The site on this AFG1/ZapE family ATPase from Nocardia posed a problem of mixed chemistry. A target strand offered backbone hydrogen bonds and greasy side chains, but acidic and basic residues lay close around it, so a minibinder had to cover the nonpolar surface without stranding the charges. All structures, and all gains, losses and ties reported here, were computational estimates rather than measurements.

Target sequence: MGARSLRAIATDGGRLVIDFFALCGVPTSAADYVALAQRFQRWEIRDVPPLSEVPPDWAMRFVNVVDVLYDADRELSLVASSALGELLRGVPGVPDISRLASRLCELSQSSPEITR

Starting binder sequence: GPPTAEVEQDGDDVIVRKIGPDGEVLVEFRPRAPLENVRAEARPNYLTVYIRKPRRPDRYLKLNLFLKGDLPTDDAYRFQ

In silico complex, binder last:
């Protein structure tokens, strides 16, 4: 497990609550997020700013978090610091935040029903 | 009235919206997934989007998008 000093708001019963800056504004790697995803099945990331307003490497770390959580079948809750519409808009030079959904488009070959 | 969710195709894009009671767009999200793989549910405080995983037909990415009305508004928070 690589990340040992992340400052979480709460950790309880497989749930991780953490501020965006505490998660993506520190030197971390995708391996750190993989290790965290093994411990926590439900993630809430708070105070998420518009990604156009953060350094590109912070935005890239956020994309890595989403990609890791998608691969690990984890539930993700995002609490925006401002209007959510601005949060998810793509950033030039940084992969689109909806890249996870793009991978689904490239790989999906059917239209099965979703379960609630 | 309660908020609603819309999922529609716009050219090559799929668009998910949370629509407020006055018809205003509260949230807009553009997943890159086929329309048939995207569902959304509007709740009073958030929007849930389900995106079907291509290799696991009964599995979904579940994404909850919150409108945080009680977040601190602090001008010093703005990133420079």

In the starting model, binder strand residues K62, N64 and F66 paired through their backbone with target L76 and L78. Each mutant was made from the best design so far and compared with it.

The first mutant combined I51R, P54L, L61F and K62A. Binder I51 had grazed target A101, P54 had rested on target S108, L61 had packed on target Y70, and K62 had formed a salt bridge with target E75. With these changes, the predicted association deteriorated. No reliable pose emerged, so any explanation was tentative, but a ring at binder position 61 may have been too bulky beside target Y70.

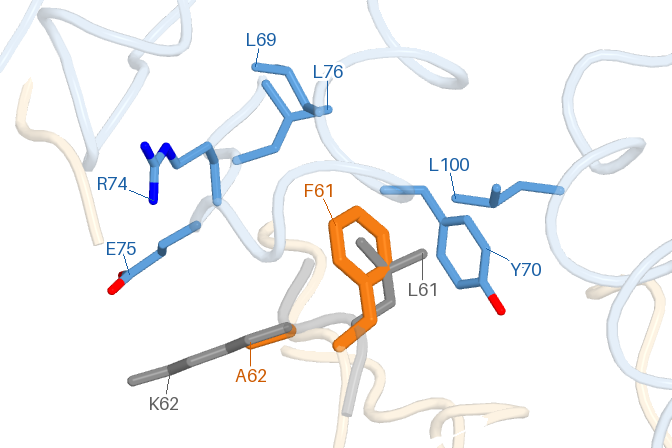
L61F and K62A laid onto the earlier pose near target Y70, E75 and L76, with old side chains gray, new ones orange and target residues blue. These views use one predicted model apiece and draw its polar contacts as dashes; the description keeps to bonds found in a majority of the models.

R56K, L63F, N64V and F66Y came next. Binder R56 had no steady contact, whereas L63 packed on target L76 and L78, N64 hydrogen-bonded to target E75 and S77, and F66 covered target S77 through V79. In this binder, the changes reduced predicted binding, and the complex could not be placed with confidence. Valine cannot make asparagine's side-chain hydrogen bonds, one plausible cost among several on the pairing strand.

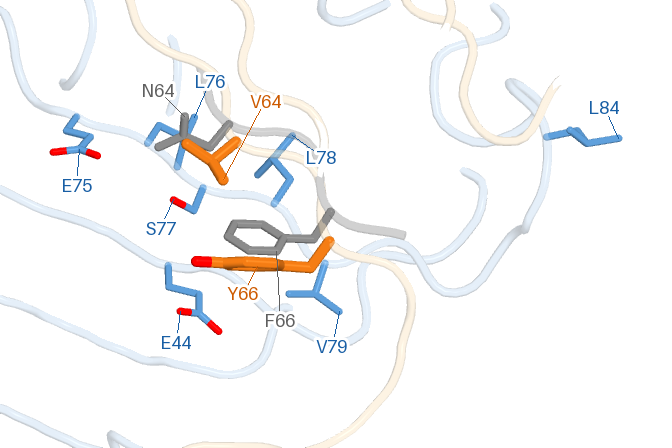
F66Y and N64V beside target E75, S77, L78 and V79.

Another mutant carried P31F, R52K, K62E and F79Y. Binder P31 had brushed target S98, K62 had paired with target E75, and R52 and F79 had no lasting partners. The set was likely neutral for binding, according to the prediction, and was not kept. In a shifted pose, F31 lay on target S98, A101, S102 and C105, while E62 put a like charge near target E75. The added packing may have offset that repulsion.

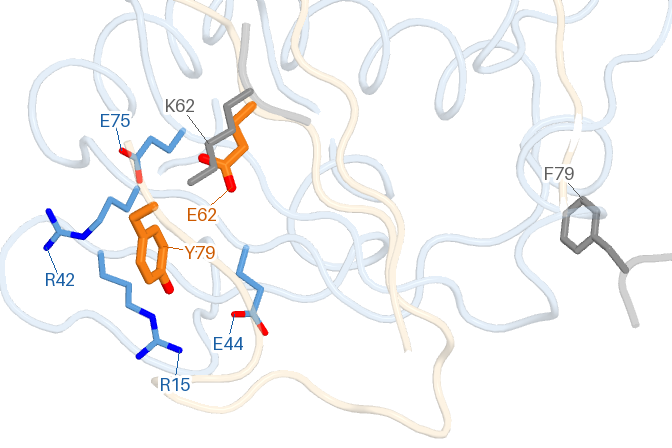
F79Y and K62E near target R15, R42, E44 and E75, with the old binder laid onto the new pose.

E36Q and L71Y changed two binder loop residues, of which only L71 had a steady contact, with target V79. Binding was computed for the pair, which helped greatly and was carried forward. Binder Y71 packed on target R46 as well as V79, and the pose shifted so that K53 reached target D71. Q36 remained without a partner. An aromatic ring suits both a valine and the flat face of an arginine, making tyrosine the likelier contributor, though it was not tested alone.

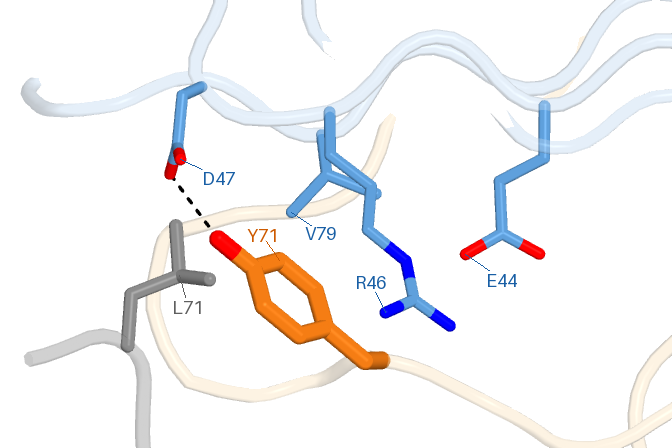
L71Y near target E44, R46, D47 and V79, with the old binder laid onto the new pose.

R32Q and L61Y followed. Binder R32 had only skimmed target S98, while L61 now sat against target L69 and Y70. Predicted affinity stood far below that of the best design so far, with no dependable pose. As with phenylalanine earlier, a ring at binder position 61 may have crowded the target helix.

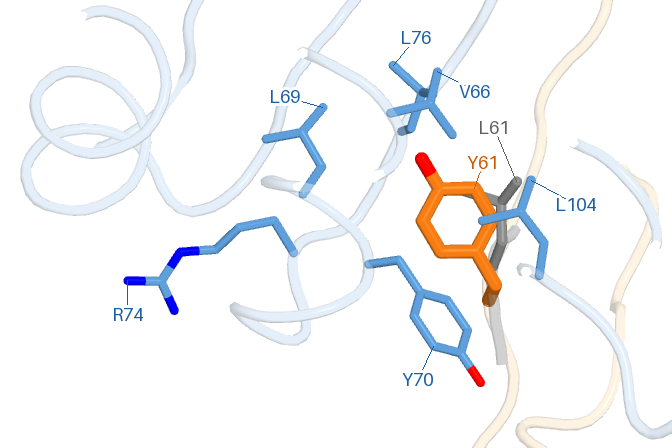
L61Y among target V66, L69, Y70 and L76.

K62R and L67R replaced the binder lysine paired with target E75 and a loop leucine resting on target L84. With both, the modelled association seemed to hold, and neither was adopted. R62 preserved the salt bridge and the backbone bonds to target R74 and L76, as suits an exchange of long cations. R67 merely grazed target V79 and A80, suggesting that the leucine contact was dispensable.

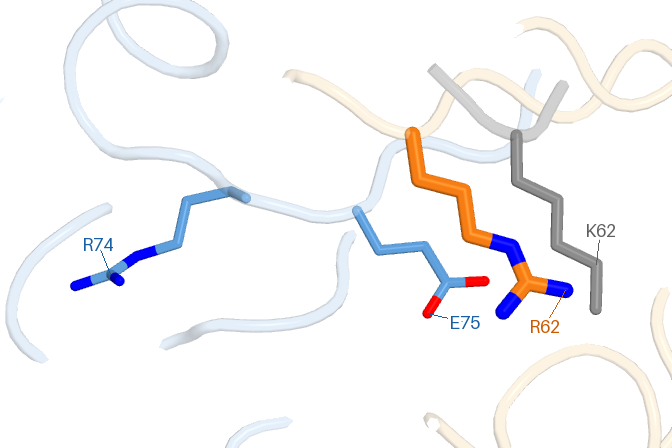
K62R beside target R74 and E75.

L63N, F66Q, L67V and K68L ran along the binder's pairing strand and the following loop. L63 had packed on target L76 and L78, F66 on target S77 and V79, L67 on target L84, and K68 on target S81. The changes sharply reduced predicted binding and left the pose uncertain. Putting polar amides at binder positions 63 and 66 probably gave up hydrophobic cover of the target strand.

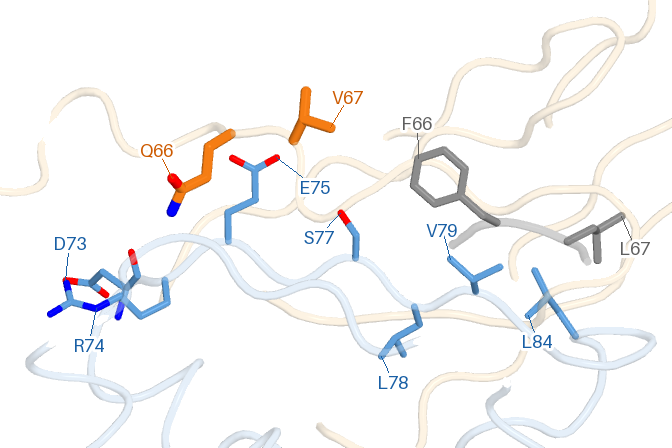
F66Q and L67V laid onto the earlier pose near target S77, L78, V79 and L84.

In K62V, F66Y, L67I and D74E, the old binder residues had contacted target E75, S77 and V79, L84, and R15 respectively, with K62 and D74 forming salt bridges. The prediction marked this set as highly detrimental to binding. No trustworthy complex was available to explain it. F66Y had now appeared in two unfavorable mutants, but always in company, so its hydroxyl could not be singled out.

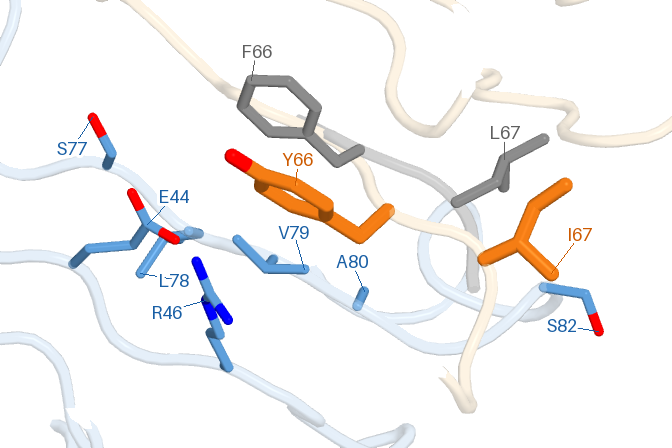
F66Y and L67I near target R46, S77, V79 and A80.

The next mutant held V27I, R55D and K68A. Binder V27 had touched target L84, R55 had no steady partner, and K68 had packed on target S81 and bonded to the backbone of target A80. When evaluated, the changes helped predicted binding, and all were retained. The pose moved, A68 settled on target S82, and neither I27 nor D55 held a contact. Alanine may have fitted the target loop more easily, but the contacts did not clearly account for the gain.

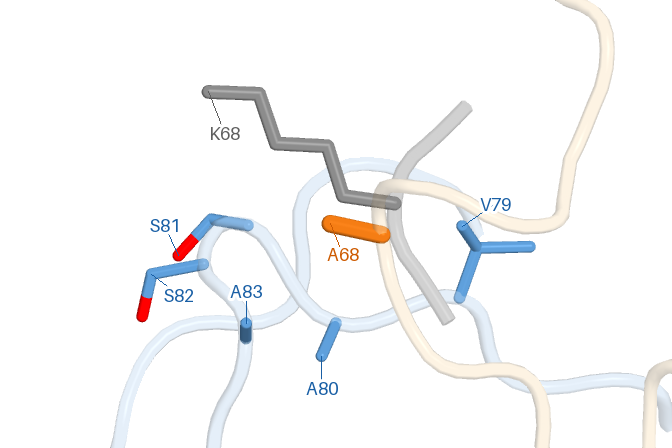
K68A beside target A80, S81 and S82.

R30E, R59H, N64H and F66L were tried together. Binder R30 had lain near the like-charged target R89, R59 had formed a salt bridge with target D73, N64 had bonded to target E75 and S77, and F66 had covered target S77 and V79. Computed affinity fell well below that of the best design so far, and no convincing pose remained. Any relief of repulsion was presumably outweighed by disturbing the salt bridge and strand contacts.

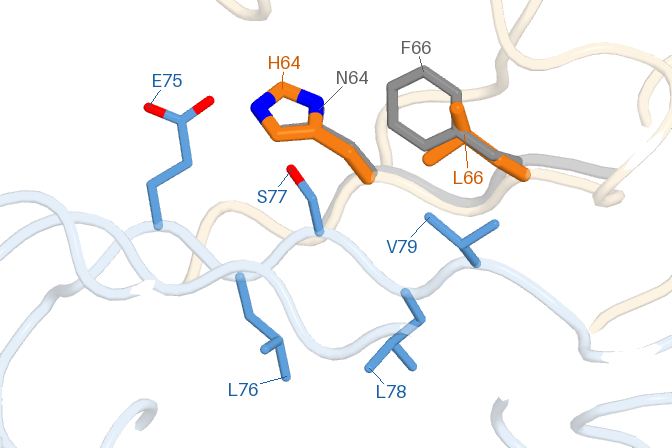
N64H and F66L laid onto the earlier pose along target E75 through V79.

V7I alone enlarged a residue in the binder's first strand that had no steady target contact. With it, the predicted association deteriorated markedly. I7 also stayed clear of the target, yet the pose shifted: binder F29 traded target L88 for L107, and L61 lost target L69. The effect was apparently indirect, perhaps through the binder's own packing.

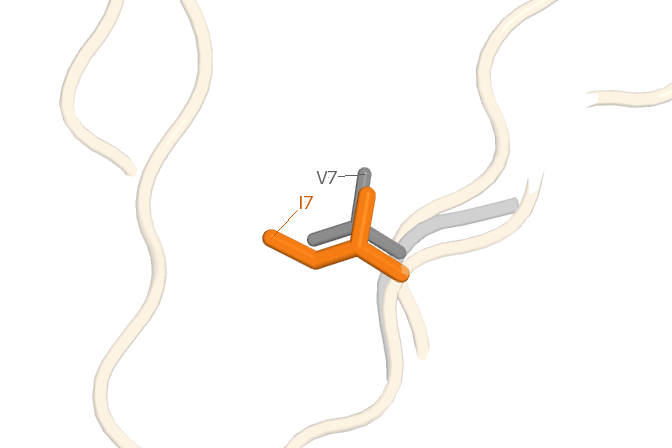
V7I, with the old binder laid onto the new pose and no target residue close enough to draw.

E28S, I51V, K53N and L63F each altered an interface residue. Binder E28 had a salt bridge with target R89, I51 packed on target Y70, K53 engaged target Y70, D71 and D73, and L63 lay on target L76 and L78. In this binder, the changes greatly reduced modelled binding, and no pose was credible. Serine and asparagine could not sustain the salt bridges, and phenylalanine may again have fitted poorly at binder position 63.

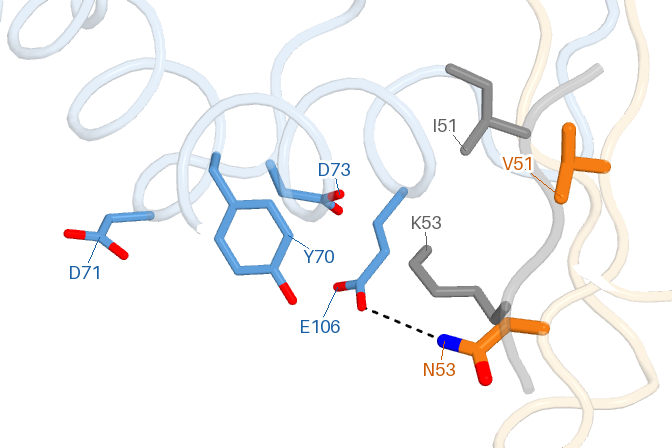
K53N and I51V near target Y70, D71 and D73.

P31L, L67P, A76F and F79E involved binder positions with no steady contacts, apart from L67 grazing target L84. The set was predicted to be beneficial for binding and was carried forward. L31 packed on target S98, P67 and F76 touched the target lightly, and E79 had no partner. In the shifted pose, the unchanged binder Y77 packed on target R15 and hydrogen-bonded to target E44. That wider footprint may explain the gain, which no single change could claim.

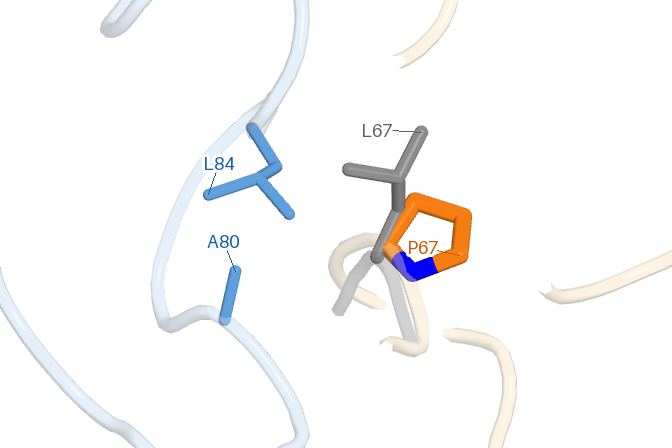
L67P near target A80 and L84, with the old binder laid onto the new pose.

D22N, D74E and Y77D came next. Binder D22 and D74 had no steady contacts at this stage, while Y77 lay on target R15 and R42 and bonded to target E44. Binding was modelled for the mutant, and the changes hurt it badly, even though D77 formed salt bridges with both arginines. Exposed ion pairs probably repaid too little for the lost ring packing and hydrogen bond, although the accompanying changes may have contributed.

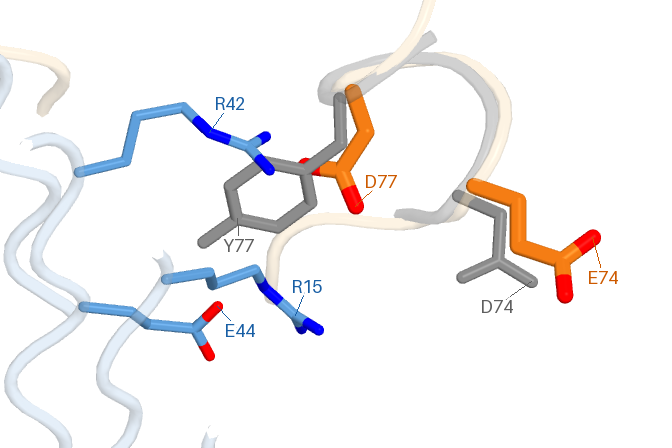
Y77D and D74E near target R15, R42 and E44.

F66V and D70E changed the binder ring lying on target S77 and V79 and a loop aspartate at the fringe of target V79. Expected affinity stood below that of the best design so far. V66 kept the backbone pairing and packed on target L78 and V79, while E70 stayed peripheral. However, the pose moved and binder Y71 lost target R46 and V79, suggesting that the phenylalanine had helped position its neighbors.

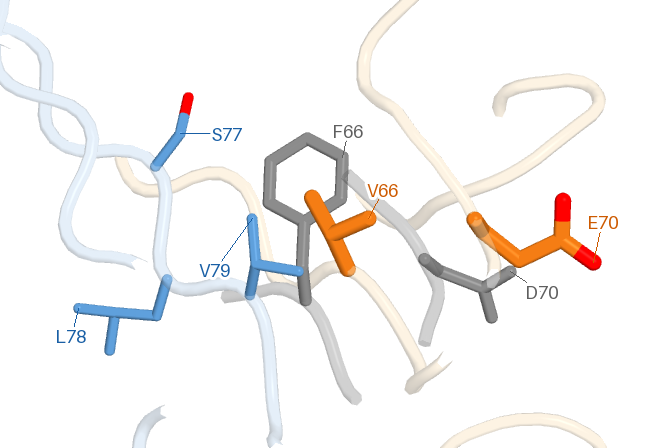
F66V and D70E beside target S77, L78 and V79.

D70V alone replaced that same binder aspartate, which only brushed target V79. With this change, the predicted association improved, and it was kept. V70 touched the target just as lightly, and binder I27 lost target L84, so no added contact explained the result. Removing a charge beside a nonpolar patch may have lowered the cost of shedding water.

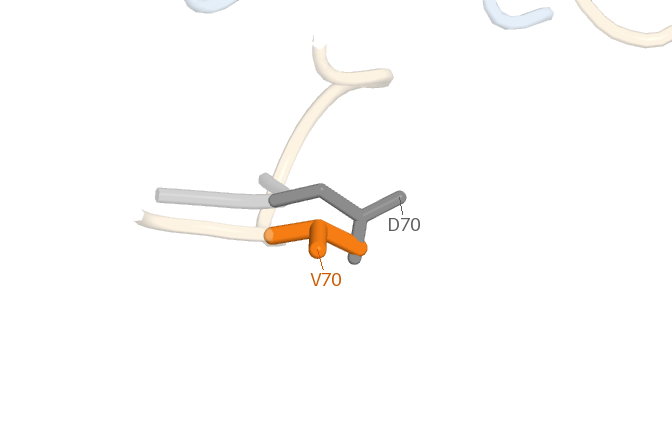
D70V, with no target residue close enough to draw.

F29Y added a hydroxyl to the binder ring packed on target L78 and L88. In this binder, it reduced predicted binding. Y29 lost that packing and only skimmed target A80 and L87, probably because a polar group suited the leucine-lined surface poorly.

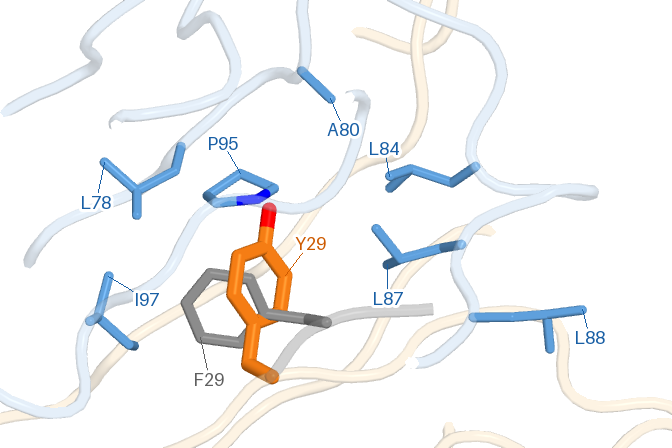
F29Y among target L78, A80, L87 and L88.

The best design overall was the D70V mutant, which also carried V27I, P31L, E36Q, R55D, L67P, K68A, L71Y, A76F and F79E. It had a confidently modelled interface and was predicted to bind far better than the start.

Final binder sequence: GPPTAEVEQDGDDVIVRKIGPDGEVLIEFRLRAPLQNVRAEARPNYLTVYIRKPDRPDRYLKLNLFPAGVYPTDDFYREQ

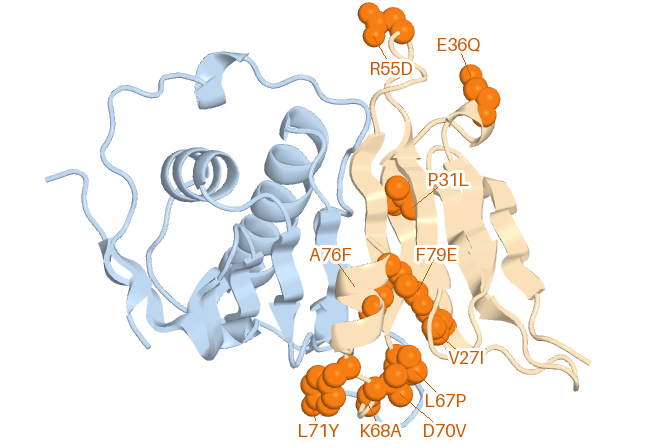
The final complex, with the target pale blue, the binder pale orange and side chains that differ from the start as orange spheres.

The predictions favored a binder strand paired with the target backbone from R74 to A80, with L63, L65 and F66 covering nonpolar side chains and N64 bonding to target E75 and S77. Binder position 62 tolerated long charged residues. Around this core, they favored binder F29 on target L78 and L88, I51 and L61 against target Y70, and the cations K53 and R59 beside target D73. Tyrosines at binder positions 71 and 77 suited the target's arginines, while alanine at 68 and valine at 70 suited the edge.

Single changes argued against a hydroxyl at binder position 29, extra bulk at 7 and aspartate at 70. Less directly, combined changes argued against rings at binder positions 61 and 63, replacing N64 or F66, and trading the Y77 ring for a charge.